# Fitting a nanobody to an acidic and hydrophobic helical surface

How can a binder cover oily and aromatic side chains while accommodating the carboxylates beside them? Burying the first is favorable, but burying the second is costly unless they find polar partners. This is the problem posed by a mostly helical site on an RNA polymerase sigma factor 70 region 1.1 domain-containing protein from Chloroflexota.

All structures and effects on binding here come from computer predictions, not measurements.

Target sequence: MSEQPSAPHELASPLARLFHIARQQGYLTYDDILAVMPEPDQDLDQLDRLYAALLAAGIPYGDASAFDEGAK

Starting nanobody: QVQLVETGGGLVQAGGSLRLSCAASGNSVISIGMGWYRQAPGKQRELVAAIFIRGSTLYADSVQGRFTISRDNAKNAVYLQMNSLTPEDTAVYFCNAHDLSSGPHYTFGEYWGQGTQVTVSS

Here is the predicted structure of the unmutated complex.
């Protein structure tokens, strides 16, 4: 029986991809989330982890209009 | 449309306790996360505590162990129990919610209350 901890959810995961986007632009839009997670209510645990991690990192998220996406 | 209404603020002595409540009303939505932020005069709004649909929580370091967030998903409500209050906790406290509509045409929303004043005197 293996007691090794599982590797953290880092490279292939939707969370890792969303955090890469968020760190590059300094925020995350709802459209960014839907592009990576097209059916977000199919995995509420993943969505929970995303929102918790964004708040813990101080990364703002919301509608694109809140971040002046046209200037990006 | 979701409306958030905060209650429970007020004036309290240092060492005292307050319980904030916030209820959201609106259409049939999933409240992915609810929480409390605060803003003291001359400071930026800061996260105090958040609670998510599956029950995970986050707390600011400054309130860890003193404040407890809880939620009632059936009422779409969030509560903040604040114990061992100090004057540094004096601020306007804002309720915040993040909702997700039912599929297949998912929409997200972010909502803020108008705020409730908490004042802690020495």

Numbering runs sequentially along each chain, not by an antibody scheme. Each design is compared with its parent, the best so far. The starting nanobody has no reliably predicted position on the target.

## Design 1

Q: Does asparagine in place of the binder's Gly103, in CDR3, improve the fit to the target?

A: No, predicted binding is about the same. Neither version settles into a dependable pose, so there are no contacts to interpret. The parent stays.

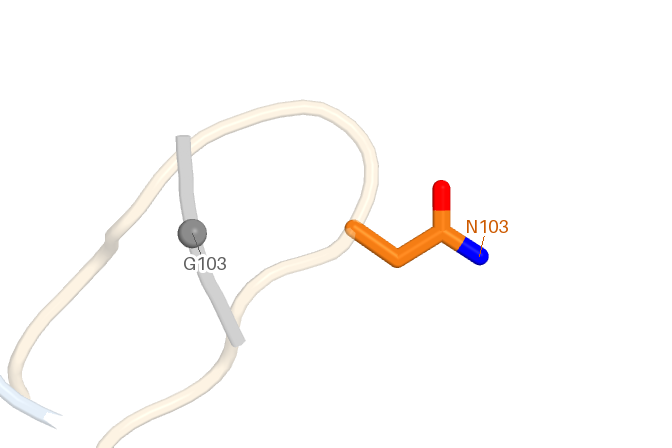
Asparagine in place of Gly103, with the old binder laid onto the new pose and no target residue near enough to draw; close-ups show old side chains gray, new ones orange and target residues blue. Dashes in these pictures mark polar contacts in a single prediction; the discussion ignores those that don't recur across predictions.

## Design 2

Q: Are phenylalanine in place of the binder's Ile32 (CDR1), serine in place of Gly55 (CDR2) and leucine in place of Tyr106 (CDR3) positive, negative or null for affinity?

A: Negative, the prediction suggests. The binder's placement remains uncertain, so contacts cannot explain the decline. The changes are dropped.

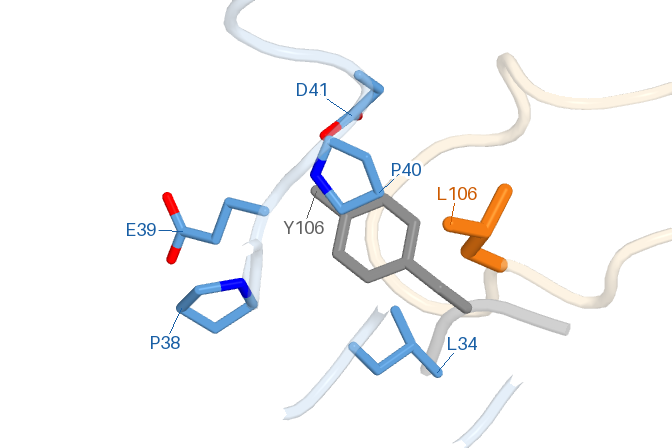
Leucine in place of Tyr106, with target Leu34, Pro38, Glu39, Pro40 and Asp41.

## Design 3

Q: Is it deleterious to put methionine in place of the binder's Phe52 and valine in place of Leu58, both in CDR2, with threonine in place of Tyr106's CDR3 neighbor Ser102?

A: No, it is predicted to be advantageous, and this becomes the parent. A credible pose emerges. Met52 lies against target Asp48, Tyr51, Ala52 and Leu55, Val58 meets target Ala52, Leu55 and Ala56, and Thr102 touches target Asp41. A flexible methionine and a compact valine may fit this helix face better than their predecessors, though no change is tested alone.

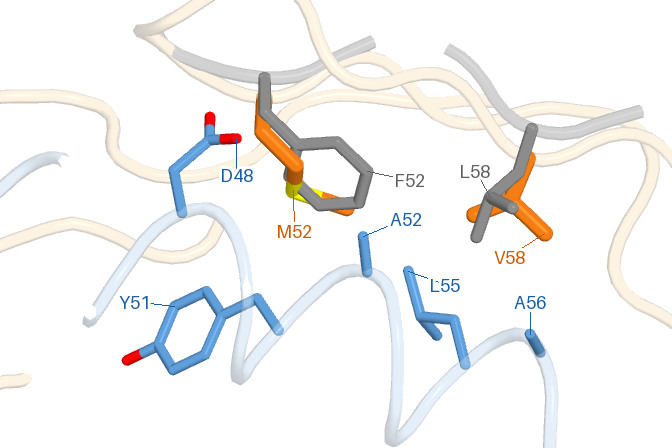
Methionine in place of Phe52 and valine in place of Leu58, with target Asp48, Tyr51, Ala52, Leu55 and Ala56.

## Design 4

Q: Is arginine in place of the binder's Ile53, in CDR2, enhancing, neutral or detrimental?

A: Detrimental to predicted affinity, so it is not kept. Ile53 makes a backbone hydrogen bond to target Asp48, whereas Arg53 rests against target Leu44 and forms no salt bridge. Binder Ser56 also loses its bond to Asp48, and binder His98 switches its hydrogen bond from target Tyr30 to Tyr61. The new charge apparently disturbs existing bonds without finding a partner.

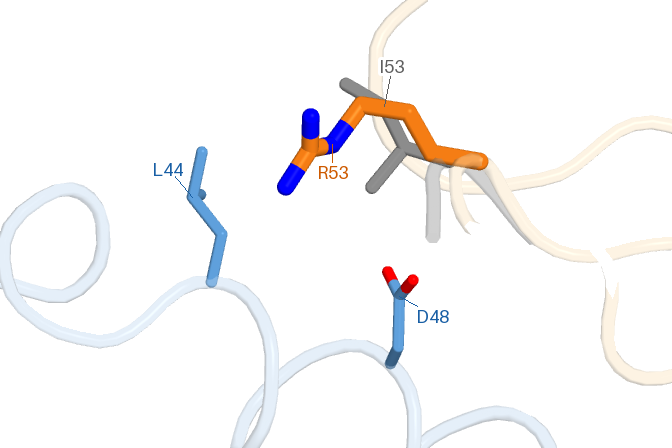
Arginine in place of Ile53, with target Leu44 and Asp48.

## Design 5

Q: Does the binder do better or worse with phenylalanine in place of Met52, aspartate in place of Ser56, and tyrosines in place of Thr102 and Gly109?

A: Far worse in the prediction, and the parent stands. The pose becomes unreliable. Ser56 hydrogen-bonds to target Asp48 in the parent, so an aspartate there could be repelled. The three added rings might also crowd the helix face and the surface around target Asp41 and Tyr30. These causes cannot be separated.

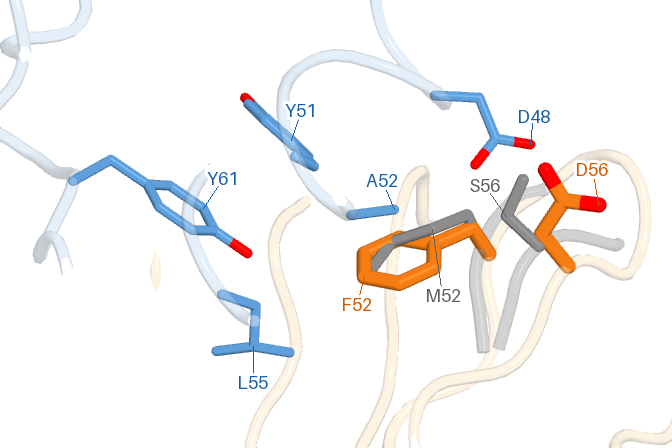
Phenylalanine in place of Met52 and aspartate in place of Ser56, with target Asp48, Tyr51, Ala52, Leu55 and Tyr61.

## Design 6

Q: Does asparagine in place of the binder's His98, in CDR3, improve complementarity?

A: Yes, predicted binding improves greatly, giving a new parent. Both residues contact target Tyr51 and Tyr61, but histidine hydrogen-bonds to target Tyr30 and asparagine to Tyr61. The smaller amide may sit more comfortably among these rings. The bond alone is an unlikely explanation, since histidine also reaches Tyr61 in design 4.

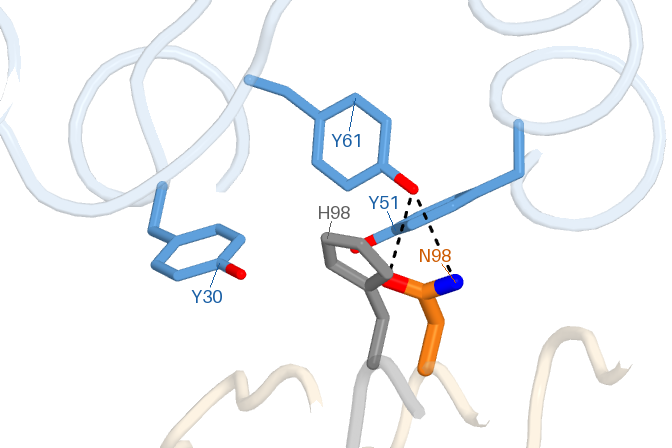
Asparagine in place of His98, with target Tyr30, Tyr51 and Tyr61.

## Design 7

Q: How do tyrosine in place of the binder's Arg54, alanine in place of Val58 and leucine in place of Phe108 rate for affinity?

A: Strongly negative, as modelled, and all are discarded. In CDR3, Phe108 spans target Tyr30, Ile33, Leu34, Pro40, Leu47 and Tyr51, while leucine loses Pro40, Leu47 and Tyr51. Ala58 only grazes the helix, and Tyr54 gives up arginine's salt bridge to target Asp45. Thinner hydrophobic contact is a plausible cause, with the blame undivided.

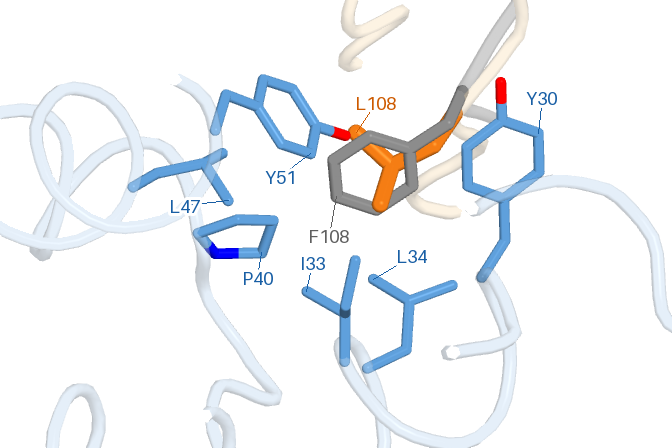
Leucine in place of Phe108, with target Tyr30, Ile33, Leu34, Pro40, Leu47 and Tyr51.

## Design 8

Q: Is glycine in place of the binder's Arg54, in CDR2, deleterious to binding?

A: Yes, it is predicted to be, and the parent remains. The backbone bond to target Asp48 survives, but the salt bridge to Asp45 and the packing against Leu44, Asp45 and Asp48 disappear. Binder Leu47 and Tyr106 also lose touch with target Leu55 and Leu34, respectively. Nothing here seems to replace the missing side chain.

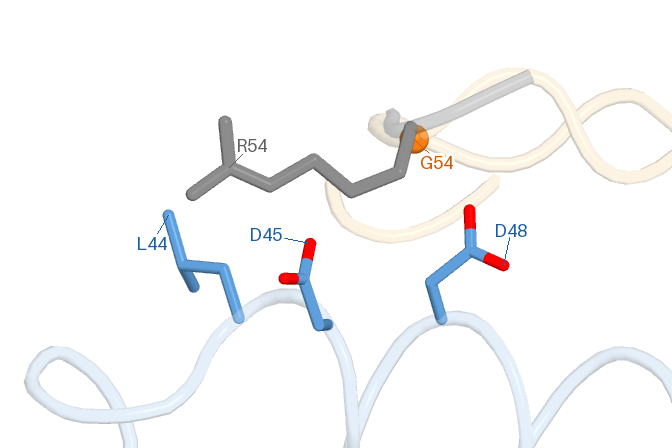
Glycine in place of Arg54, with target Leu44, Asp45 and Asp48.

## Design 9

Q: How should histidine in place of the binder's Val29, leucine in place of Met52 and histidine in place of Asn98 be classified together?

A: Highly detrimental to computed affinity, and none is retained. Position 29, in CDR1, makes no lasting contact, and the other two keep their target partners, so direct contacts explain little. Elsewhere, binder Phe108 loses target Leu47. Design 6 makes the return of His98 the leading suspect.

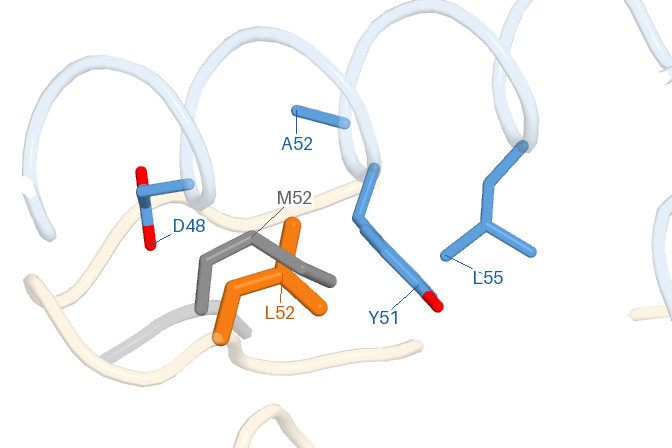
Leucine in place of Met52, with target Asp48, Tyr51, Ala52 and Leu55.

## Design 10

Q: With alanine in place of its Arg54, aspartate in place of Gly55 and threonine in place of Ser56, does the binder fare better or worse?

A: Much worse, by prediction, so the parent is kept. All three positions still hydrogen-bond to target Asp48, and Thr56 adds contact with target Ala52. However, the salt bridge to target Asp45 is gone. Removing a positive charge and adding a negative one probably suits this acidic patch poorly.

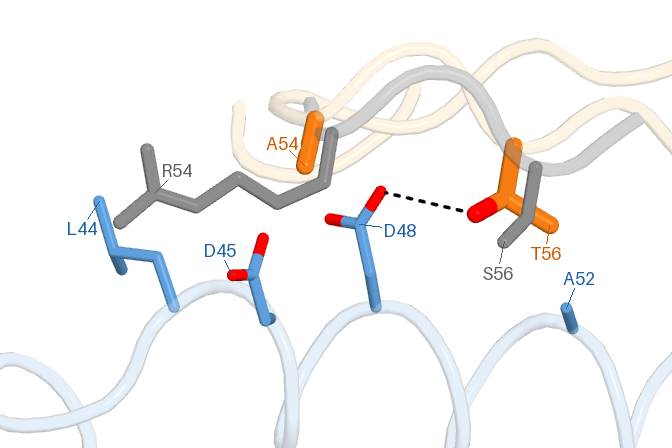
Alanine in place of Arg54 and threonine in place of Ser56, with target Leu44, Asp45, Asp48 and Ala52.

## Design 11

Q: Does proline in place of the binder's Gly33, in CDR1, improve the fit?

A: No, predicted binding worsens sharply, and glycine stays. Gly33 has no steady target partner, yet with proline the binder loses its well-defined pose. Proline restricts the backbone, which may be awkward in this parent, but the contacts give no explanation.

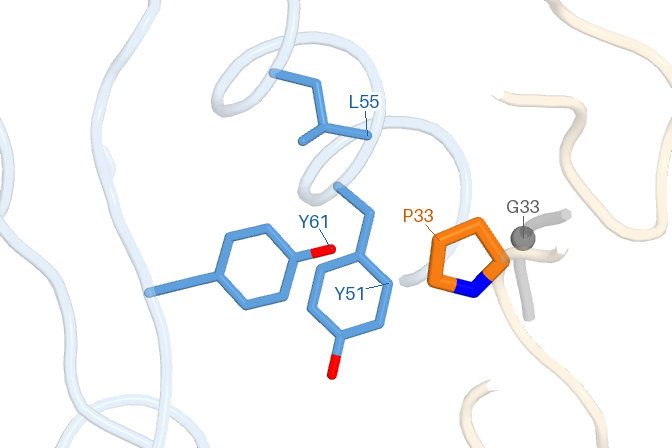
Proline in place of Gly33, with target Tyr51, Leu55 and Tyr61.

## Design 12

Q: Is glycine in place of the binder's Leu100, in CDR3, positive, negative or null?

A: Very negative for predicted affinity, so leucine is retained. Leu100 leans against target Pro40 and Asp41, while glycine holds no contact. The pose shifts, and despite new bonds to target Asp48 and Tyr30, binder Asn98 loses its packing with target Tyr51 and Tyr61. Leucine probably helps to seat the whole loop.

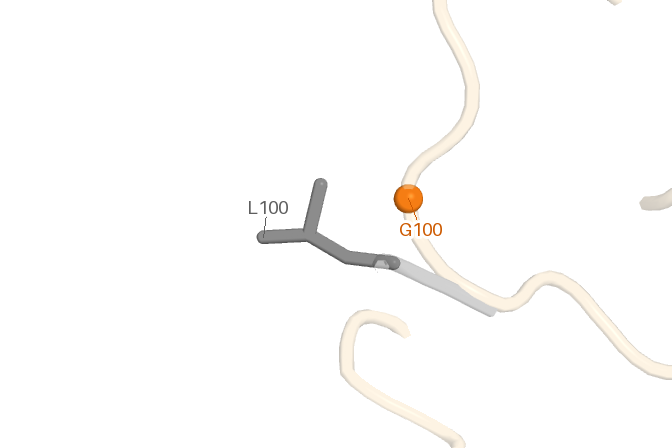
Glycine in place of Leu100, with the old binder laid onto the new pose and no target residue near enough to draw.

## Design 13

Q: Are valine in place of the binder's Ser28, serine in place of Val29 and arginine in place of Ile53 deleterious?

A: No, the set is predicted to be neutral, and the parent is unchanged. Neither CDR1 position steadily engages the target. Arg53 contacts target Leu44 without a salt bridge, while binder Arg54 loses its packing with Leu44 and Asp48. The adjacent arginines may compete for the same surface.

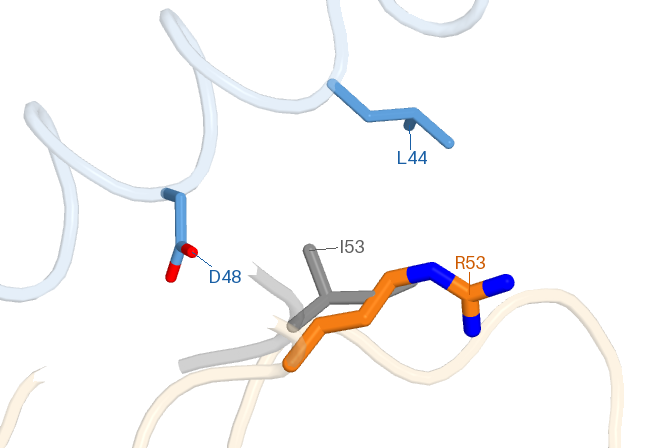
Arginine in place of Ile53, with target Leu44 and Asp48.

## Design 14

Q: Is leucine in place of the binder's Arg54 enhancing, neutral or detrimental?

A: Neutral, as computed, and it is not adopted. Leucine loses the salt bridge and the contact with target Leu44, but still covers Asp45 and Asp48 and keeps the backbone bond. Since glycine does worse in this same parent, side-chain bulk appears to matter more here than charge.

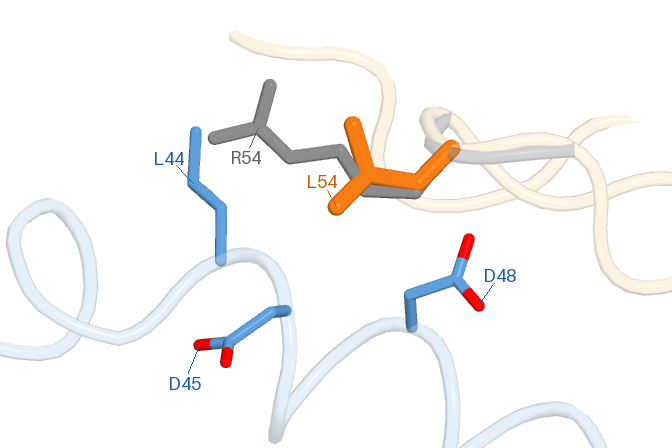
Leucine in place of Arg54, with target Leu44, Asp45 and Asp48.

## Design 15

Q: Is binding better or worse with glycine in place of the binder's Val29, arginine in place of Ile53, glycine in place of Arg54 and isoleucine in place of Ser56?

A: Better, according to the prediction, and this becomes the parent. Where Ile53 only brushes the target, Arg53 forms salt bridges with target Asp45 and Asp48 and hydrogen-bonds to the Leu44 backbone. Gly54 keeps its backbone bond to Asp48. Ile56 trades serine's hydrogen bond for packing against target Asp48, Arg49 and Ala52, while position 29 still makes no steady contact.

Arg53 and Gly54 each hurt predicted binding when tried alone. Together, glycine may clear room for arginine to reach the acids, although the other changes could contribute.

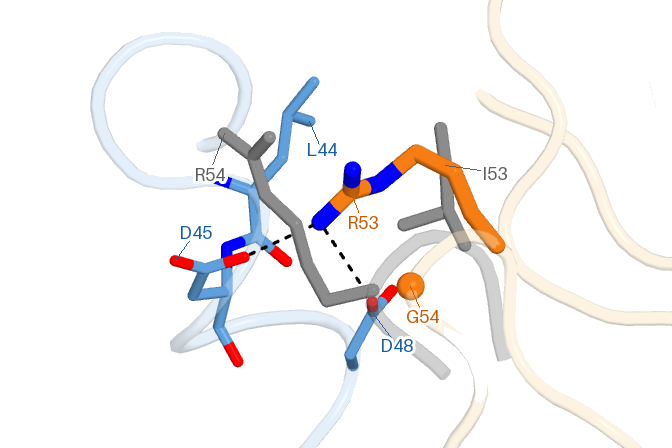
Glycine in place of Arg54 and arginine in place of Ile53, with target Leu44, Asp45 and Asp48.

## Design 16

Q: Do prolines in place of the binder's Gly33 and His105, with arginine in place of Thr107, improve complementarity?

A: No, predicted binding is essentially unchanged, and the parent stays. CDR3 positions 105 and 107 have no steady partners either way. Pro33 now touches target Tyr51, binder Asn98 moves its hydrogen bond from target Tyr61 to Tyr30, and binder Thr102 loses target Asp41. Gains may offset losses. Compared with design 11, proline's cost evidently depends on the surrounding sequence.

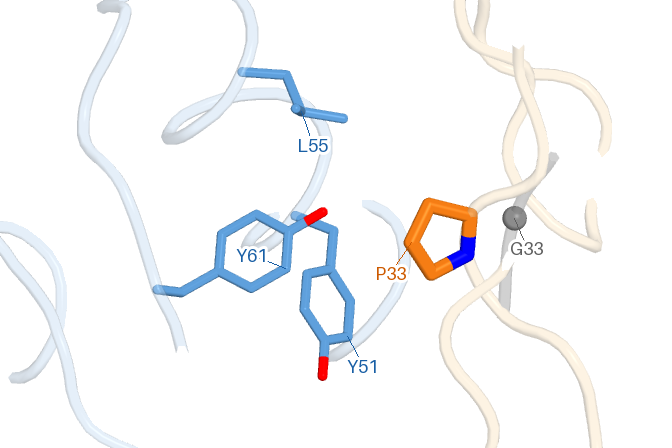
Proline in place of Gly33, with target Tyr51, Leu55 and Tyr61.

## Design 17

Q: How do alanine in place of the binder's Val58, isoleucine in place of Thr102, and asparagines in place of Gly109 and Glu110 rate for affinity?

A: Strongly negative in the prediction, and they are set aside. Ala58 loses target Ala52 and Ala56 and scarcely reaches Leu55. In CDR3, Ile102 still meets target Asp41, Asn109 has no steady partner, and Asn110 lacks glutamate's hydrogen bond to target Tyr61. Binder Asn98 also loses its packing against Tyr61. Weaker contact with either the helix or that tyrosine could be responsible.

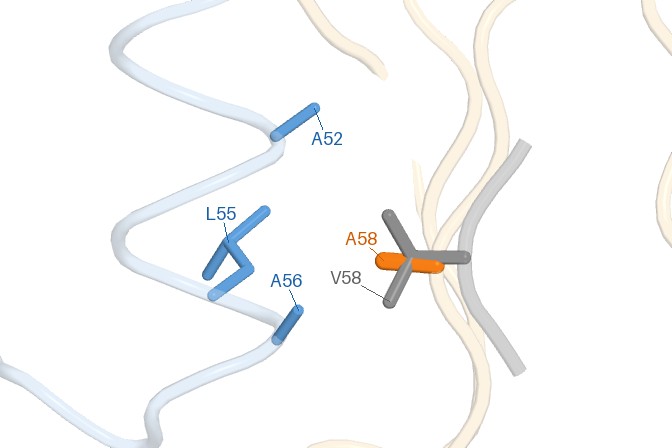
Alanine in place of Val58, with target Ala52, Leu55 and Ala56.

## What this target wants from a binder

Design 15 is the best overall, with a confidently modelled interface and far better predicted binding than the start. It carries Gly29, Met52, Arg53, Gly54, Ile56, Val58, Asn98 and Thr102.

Final nanobody: QVQLVETGGGLVQAGGSLRLSCAASGNSGISIGMGWYRQAPGKQRELVAAIMRGGITVYADSVQGRFTISRDNAKNAVYLQMNSLTPEDTAVYFCNANDLSTGPHYTFGEYWGQGTQVTVSS

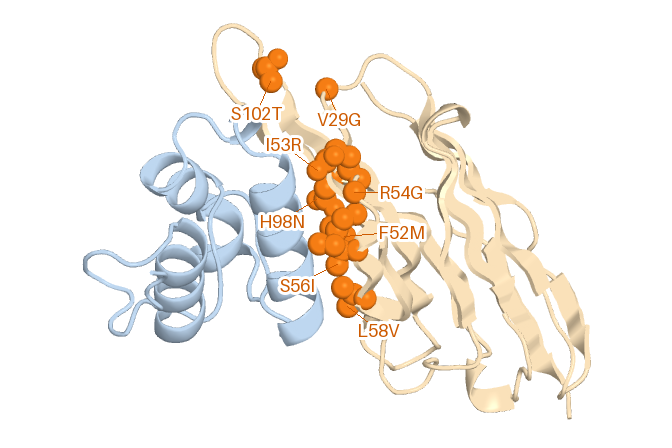
The final complex, with the target pale blue, the binder pale orange and side chains that differ from the start as orange spheres.

In CDR2, the predictions favor an arginine that can reach target Asp45 and Asp48, best seen as Arg53 beside Gly54, whose backbone also bonds to Asp48. Medium-sized hydrophobic side chains, Met52, Ile56 and Val58, cover the helix from target Asp48 to Ala56.

In CDR3, they favor the small amide of Asn98 between target Tyr51 and Tyr61, and the bulk of Leu100 against target Pro40 and Asp41. Phe108 spreads its ring across the hydrophobic patch, while Tyr106 and Glu110 hydrogen-bond to target Asp41 and Tyr61, respectively, though these three are never changed alone.

The predictions argue against histidine at binder position 98 and against stripping the side chain from 100, or from 54 without compensation. Less certainly, since the changes come in groups, they disfavor aspartates at 55 or 56 near the target's acids, and smaller side chains at 58 or 108.